Nanobody replacements against the nickel import ATP-binding protein NikO

The target is NikO from the Terrabacteria group: MIRHTGKIVFQLADVYFSYPLEKPVLQKVNLSIFKGERVAILGVNGSGKSTLLKMLAGLLYPERGSFFAFDTAVTEKSFSDDSFSKSYHRRIGFIFQDADVQLFCSTVEEEIAFGPLQLSLPEDQVRQRINDVIDMLEIEYLRNKTPFKLSGGEKKKVAFASILVMNPEVLILDEPTNGLDPRTQRWLVELLVNLNKAGKTLITSTHNLELVQEISDRAILLDNHEIVADSTTIEILEDIELLKRVNLVDDYYHRHAGSKHTHYHTHNY

The starting nanobody, numbered sequentially along its chain, is: QVQLQESGGGLVQPGGSLRLSCAASGSIRRFHLMGWYRQPPGKQREWVATIIGALWEMYADSVKGRFAISRDNAKNTVYLQMNDLKPEDTAVYYCNALRGRDESWGQGTQVTVSS

In silico complex, binder last:
Amino acid sequence: MIRHTGKIVFQLADVYFSYPLEKPVLQKVNLSIFKGERVAILGVNGSGKSTLLKMLAGLLYPERGSFFAFDTAVTEKSFSDDSFSKSYHRRIGFIFQDADVQLFCSTVEEEIAFGPLQLSLPEDQVRQRINDVIDMLEIEYLRNKTPFKLSGGEKKKVAFASILVMNPEVLILDEPTNGLDPRTQRWLVELLVNLNKAGKTLITSTHNLELVQEISDRAILLDNHEIVADSTTIEILEDIELLKRVNLVDDYYHRHAGSKHTHYHTHNY
Amino acid sequence: QVQLQESGGGLVQPGGSLRLSCAASGSIRRFHLMGWYRQPPGKQREWVATIIGALWEMYADSVKGRFAISRDNAKNTVYLQMNDLKPEDTAVYYCNALRGRDESWGQGTQVTVSS
Repeated sequence: MIRHTGKIVFQLADVYFSYPLEKPVLQKVNLSIFKGERVAILGVNGSGKSTLLKMLAGLLYPERGSFFAFDTAVTEKSFSDDSFSKSYHRRIGFIFQDADVQLFCSTVEEEIAFGPLQLSLPEDQVRQRINDVIDMLEIEYLRNKTPFKLSGGEKKKVAFASILVMNPEVLILDEPTNGLDPRTQRWLVELLVNLNKAGKTLITSTHNLELVQEISDRAILLDNHEIVADSTTIEILEDIELLKRVNLVDDYYHRHAGSKHTHYHTHNY
Repeated sequence: QVQLQESGGGLVQPGGSLRLSCAASGSIRRFHLMGWYRQPPGKQREWVATIIGALWEMYADSVKGRFAISRDNAKNTVYLQMNDLKPEDTAVYYCNALRGRDESWGQGTQVTVSS
């Protein structure tokens, strides 16, 4: 178990979960995530990554075991309290893999304003937050455009804006680089690094090993609905046999980043 | 490149207050994240507070409720109001500005809290 001096943000103990009428998706999950960490959730599609992220976001609840977040027990009963639910969801920003499921307003400005307007803040404060996040993400040229007409990269930036405007303590990102061109991927990596330097906790699911070292210091590896490794990102990426066993790399792996991938080629000769 | 200069440090008794200033050589509007870090004697530099935009603040747990960060773009200055100071707040305090890969640090100002 990795131990930290910081405050625990999320703690799962002996957690099981299945969707109604389906086979189990999470089995015997034990996980603690600390404030200020950058954690990658690794695994192939279908390993339970998105389900784990949704549970951390308070969108799903354990069938068995316990879940604590922000020093409070998290259950379906807890979320029946509207005050608890609103407080919890304000502290967490969730970025879905498909930005289309997250964007629903007529204009980009309206999309970004939606969350702050639900807080009953003074109108001048809402306006200032919108302007700040639009400037931070360099999307002024999109302000009056319709979200569904945007490119995939532009939609991703707008989704980030709509979340960041709420100033969440935790960002949960489901395959955030999927489908992005290299320039947009670089922009995203730099944003995430800076947000973490500003004290935000980052939890990112991915199966893209080329970027994971840049966006995480710790990796959680899911296989067959269980956590099979929890260590530094570097240690996980160096364990080629484990990565092969969980189908994240094949026998002929071609690398485009990191000295670790160069080392792998040397070992195969 | 923006140059940052901290001021307002000094010697103060426990329970006292200080206000640090970070003056920039140019406009700070372009920097989305501005913040304060500190390096206690014999320890690594640690994060203290960040302001994103004009009203978007985050604090380390050890200073939350006692410190307040603020930003005045017109004066190109970032402030750290430090109240109820404790001996463990003794450190060199550094100002930081970020935009993408563009990062600037100040030279630091010493804060000493002792009786």

All structures here are computer models, and every effect on binding is predicted from them rather than measured.

The first trial combines Ile52Pro in CDR2 with Arg99Thr in CDR3. Ile52 rests against the target's Met136, and Arg99 forms a salt bridge with its Glu138. After these replacements, the binder likely binds far more loosely, so the starting design remains the template. The model cannot place the variant reliably. Proline may distort the loop and threonine lacks the charge for a salt bridge, but their effects cannot be separated.

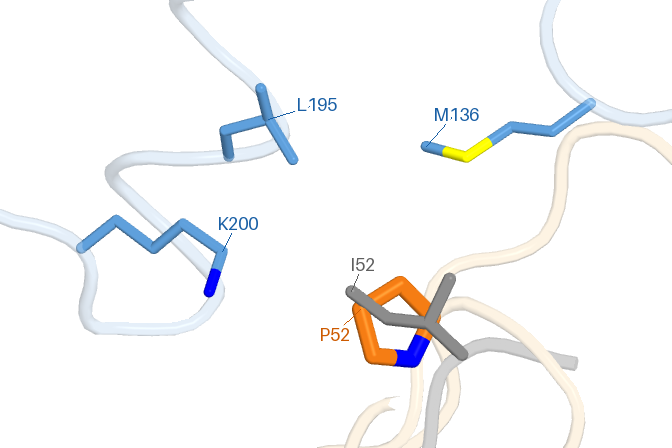
Ile52Pro beside the target's Met136, Leu195 and Lys200, with the old side chain gray, the new one orange and target residues blue. Each close-up shows one of several predicted models, with close polar atoms joined by dashes; a bond that most other predictions lack is treated as absent in the text.

Next comes Leu55Ser in CDR2, where leucine lies against Gln128 on a target helix. The complex is predicted to form much more readily, and this variant becomes the template. Serine only grazes the target's Gln128 and Asp132. Elsewhere, the binder's Met58 reaches the target's Asn167, Trp56 leaves the target's Met136, and Lys64 moves away from the target's like-charged Lys35. A small polar residue may suit this polar patch and let the loop resettle, though its own contacts hardly explain so large a gain.

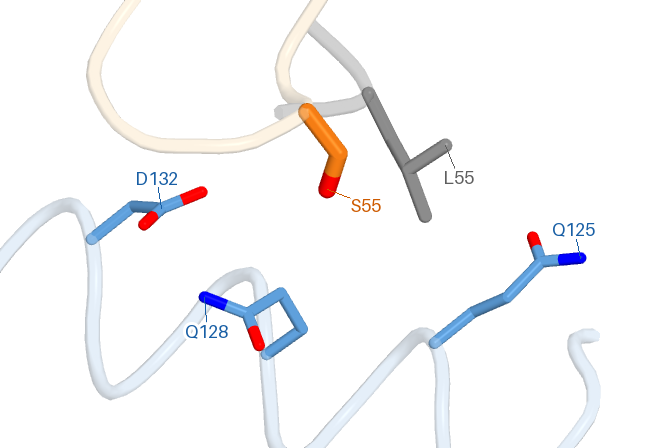
Leu55Ser with the target's Gln125, Gln128 and Asp132.

In CDR1, Leu33Ile alters a side chain that leans on the target's Asn194. Grafting it onto the template leaves the modelled grip about the same, and it is not kept. Isoleucine, a similar hydrophobe, meets Asn194 too. Other changes may cancel out: the binder's Thr50 gains a hydrogen bond to the target's Ala198 backbone, for example, while Arg99 loses its salt bridge.

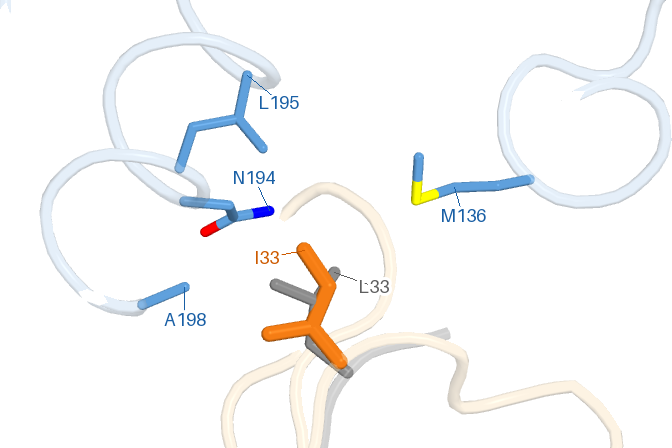
Leu33Ile with the target's Met136, Asn194, Leu195 and Ala198.

Glu103Val replaces a CDR3 glutamate that pairs with the target's Lys197. With this replacement, the binder likely binds far more weakly, and the template stands. No trustworthy binding arrangement emerges. Valine is short and uncharged, so the lost salt bridge is a plausible cause, although a change in loop shape could contribute.

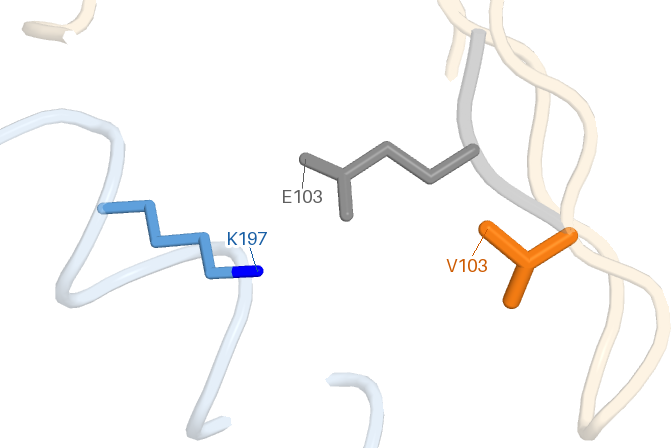
Glu103Val with the target's Lys197.

Ala54Asn falls in CDR2, where the alanine's backbone hydrogen-bonds to the target's Asp132. The complex is expected to form less readily, so the replacement is dropped. The backbone bond survives, and the asparagine side chain finds no new partner. In the framework, Asp61 settles against the target's Lys35, but Lys64 again approaches that same positive charge. These contacts do not clearly account for the decline.

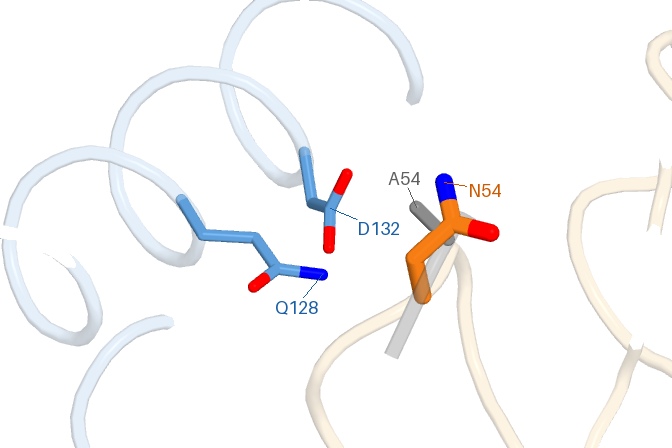
Ala54Asn with the target's Gln128 and Asp132.

Trp56Ile changes a large CDR2 ring that lies across the target's Val133, Leu164, Val165 and Asn167. Adding it to the template improves the predicted grip, and it is carried forward with Ser55. Isoleucine keeps the Asn167 contact and picks up the target's Arg129, giving up the hydrophobic partners. The binder's Met58 leaves Asn167, but Ser55 now nestles against the target's Gln128 and Arg129 and hydrogen-bonds through its backbone to Asp132. A more compact residue probably lets its neighbor sit closer to the helix.

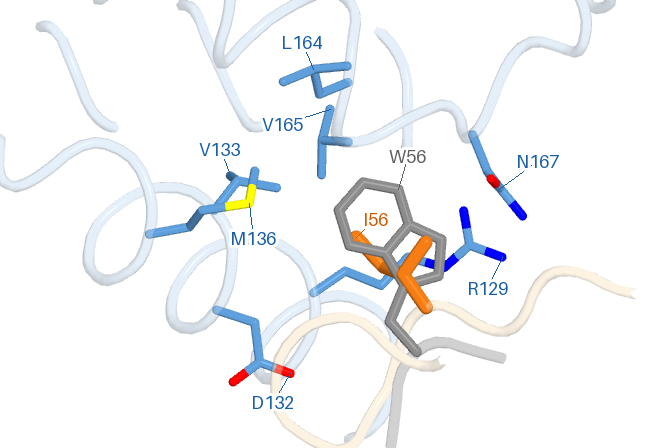
Trp56Ile with the target's Arg129, Val133, Leu164, Val165 and Asn167.

The next trial pairs Leu33Asp with Arg99Ser, at residues that touch the target's Asn194 and Glu138, respectively. After both, the binder likely binds much more loosely, and neither is kept. Asp33 merely brushes the target's Met136 and Asn194, Ser99 has no lasting partner, and Ile56 slips off the target's Arg129. Placing a charge beside methionine and removing a salt bridge could each be costly, but the trial cannot apportion the loss.

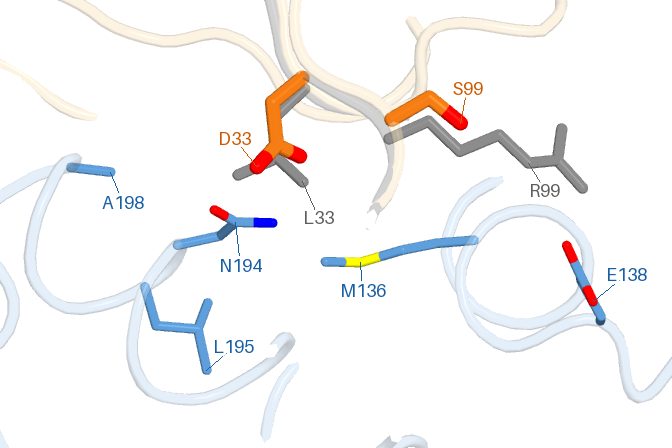
Leu33Asp and Arg99Ser with the target's Met136, Glu138 and Asn194.

Arg101Ser shortens a CDR3 residue that lies along the target's Glu190 and forms a salt bridge with it. The modelled complex forms about as readily, and the template is unchanged. Serine scarcely reaches Glu190, so this ion pair seems dispensable, perhaps because water competes well for both charges. Salt bridges that look alike need not be worth the same.

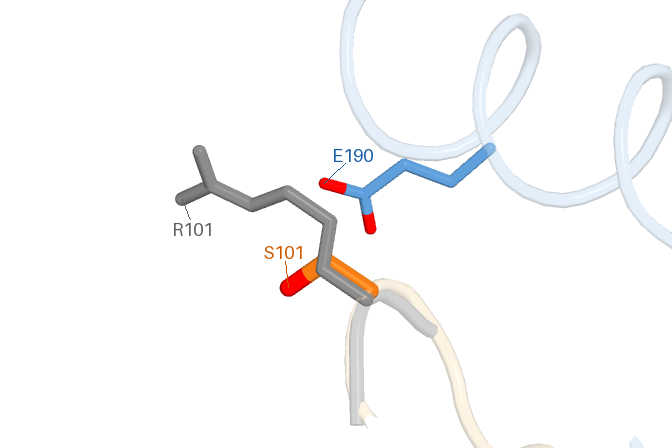
Arg101Ser with the target's Glu190.

Also in CDR3, Leu98Ile modifies another residue resting on the target's Asn194. Introducing it leaves the predicted hold essentially unchanged, so leucine stays. Isoleucine preserves the contact, suggesting that the branching matters little. The binder's His32 gains a hydrogen bond to the target's Asp135 backbone and Leu33 reaches its Met136, without evident benefit.

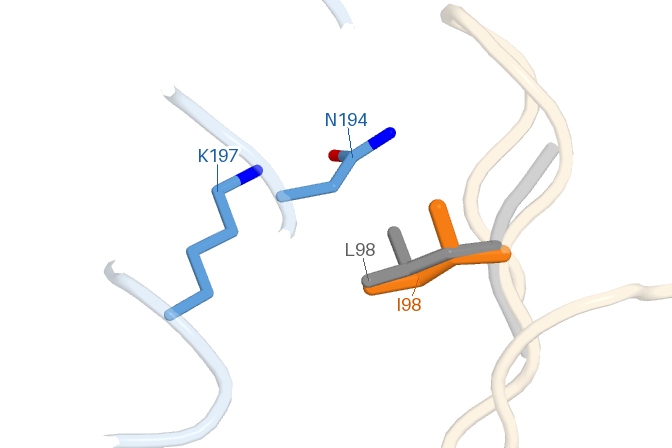
Leu98Ile with the target's Asn194 and Lys197.

Ala54Asp returns to the alanine whose backbone bonds to the target's Asp132. After this replacement, the binder likely binds as before, and the template is retained. The bond persists even with two negative charges now close together, probably because it does not depend on the side chain. Why aspartate is tolerated when asparagine was not, on an earlier template, is unclear from the contacts.

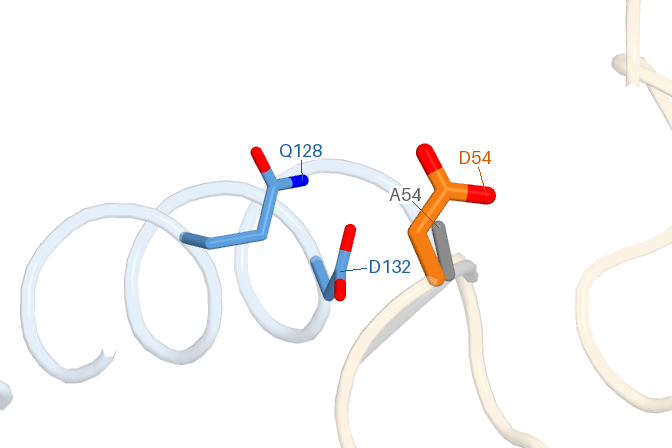
Ala54Asp with the target's Gln128 and Asp132.

Ala54Leu and Leu98Met then arrive together, at the residues touching the target's Asp132 and Asn194, respectively. The complex is predicted to form more readily, and both join the template. Leu54 keeps the backbone bond and adds contact with the target's Gln128, while Met98 spans its Asn194 and Lys197. The binder's His32 also presses against the target's Asp135 and bonds to its backbone, though Ser55 loses some contact with Arg129. Longer nonpolar side chains may cover the carbon-rich stems of these polar target residues, but neither replacement can be credited alone.

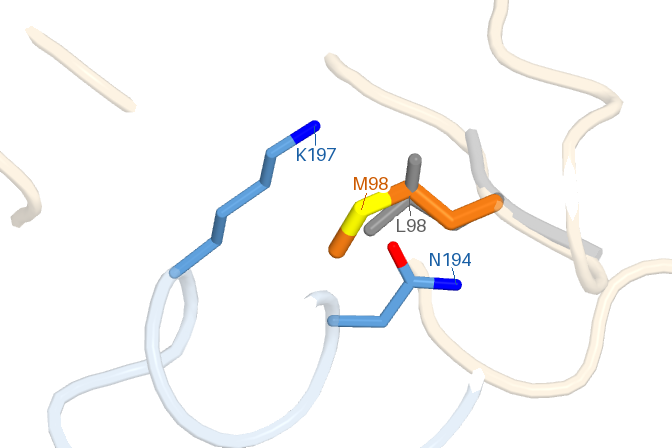
Leu98Met with the target's Asn194 and Lys197.

Leu33Met revisits the CDR1 leucine lying on the target's Asn194. Grafting it onto the template leaves the computed grip much as it was, and it is set aside. Flexible methionine extends to the target's Met136 and Leu195 as well as Asn194. The added contact may simply offset the cost of holding a mobile side chain still.

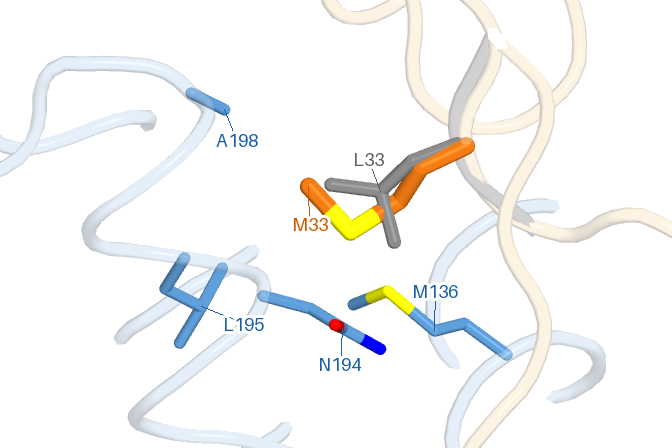
Leu33Met with the target's Met136, Asn194, Leu195 and Ala198.

Leu33Tyr puts an aromatic ring in place of that same leucine beside the target's Asn194. The binder likely binds about as tightly as before, so Leu33 remains. Tyrosine also reaches the target's Met136, Asn194 and Leu195, while the binder's Ile56 loses touch with Arg129. The site appears to accept varied, largely hydrophobic side chains without rewarding extra bulk.

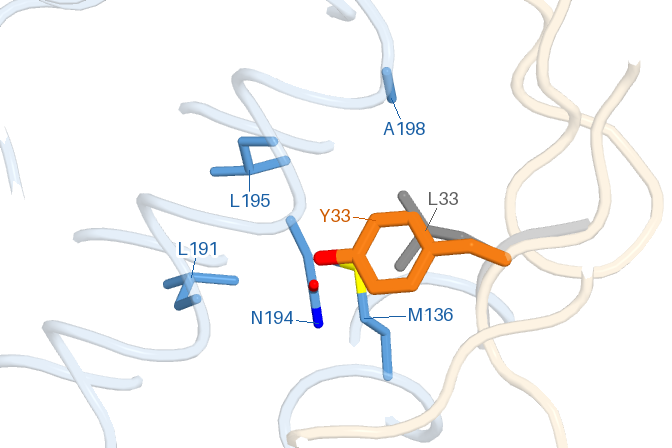
Leu33Tyr with the target's Met136, Leu191, Asn194 and Leu195.

Ile56Arg replaces the CDR2 isoleucine that sits against the target's Arg129 and Asn167. The complex is expected to form far less readily, and isoleucine is kept. Arginine retains both contacts and adds a hydrogen bond to the target's Leu164 backbone, but Ser55 loses its contact with Gln128 and its backbone bond to Asp132. Like tryptophan, this large residue may hold its neighbor off the helix, and its positive charge beside Arg129 could add repulsion.

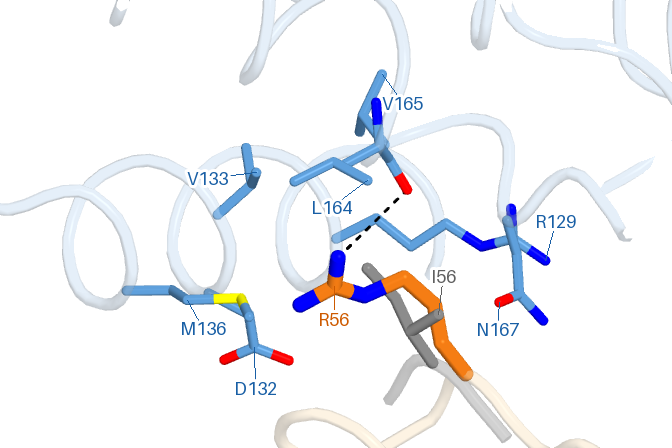
Ile56Arg with the target's Arg129, Asp132, Leu164 and Asn167.

The best design carries Ala54Leu, Leu55Ser, Trp56Ile and Leu98Met. It is predicted to bind far better than the start, with a confidently modelled interface, and its sequence is: QVQLQESGGGLVQPGGSLRLSCAASGSIRRFHLMGWYRQPPGKQREWVATIIGLSIEMYADSVKGRFAISRDNAKNTVYLQMNDLKPEDTAVYYCNAMRGRDESWGQGTQVTVSS

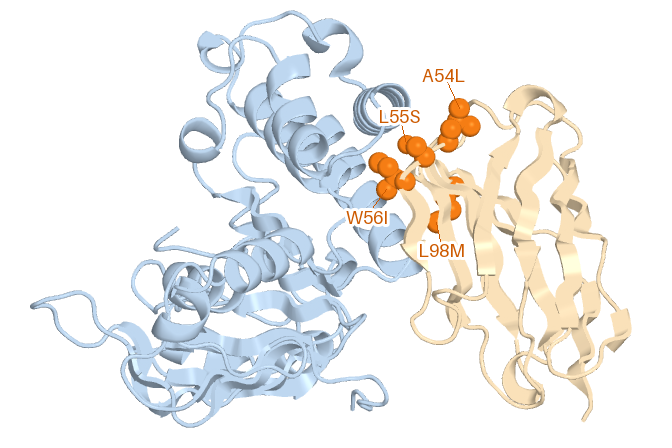
The whole final complex, with the target pale blue, the binder pale orange and side chains that differ from the start as orange spheres.

Against NikO, the predictions favor a CDR2 that fits closely along the helix bearing Gln128, Arg129 and Asp132. That means a small polar serine at binder position 55, a compact hydrophobe at 56, and a backbone bond to Asp132 from 54. Leucine at 54 and methionine at 98 are favored as a pair. Position 33 accepts several hydrophobic side chains near the target's Asn194, and 101 can do without its charge.

The predictions also favor keeping the binder's Glu103 opposite the target's Lys197. Ile52 against the target's Met136 and Arg99 against its Glu138 are prudent to keep, although neither was changed alone. His32 and the framework's Tyr37, Trp47 and Asp61 also make contact but remain untested. The choices to avoid are leucine at 55, tryptophan or arginine at 56, valine at 103, asparagine at 54, and the combinations of Pro52 with Thr99 and Asp33 with Ser99.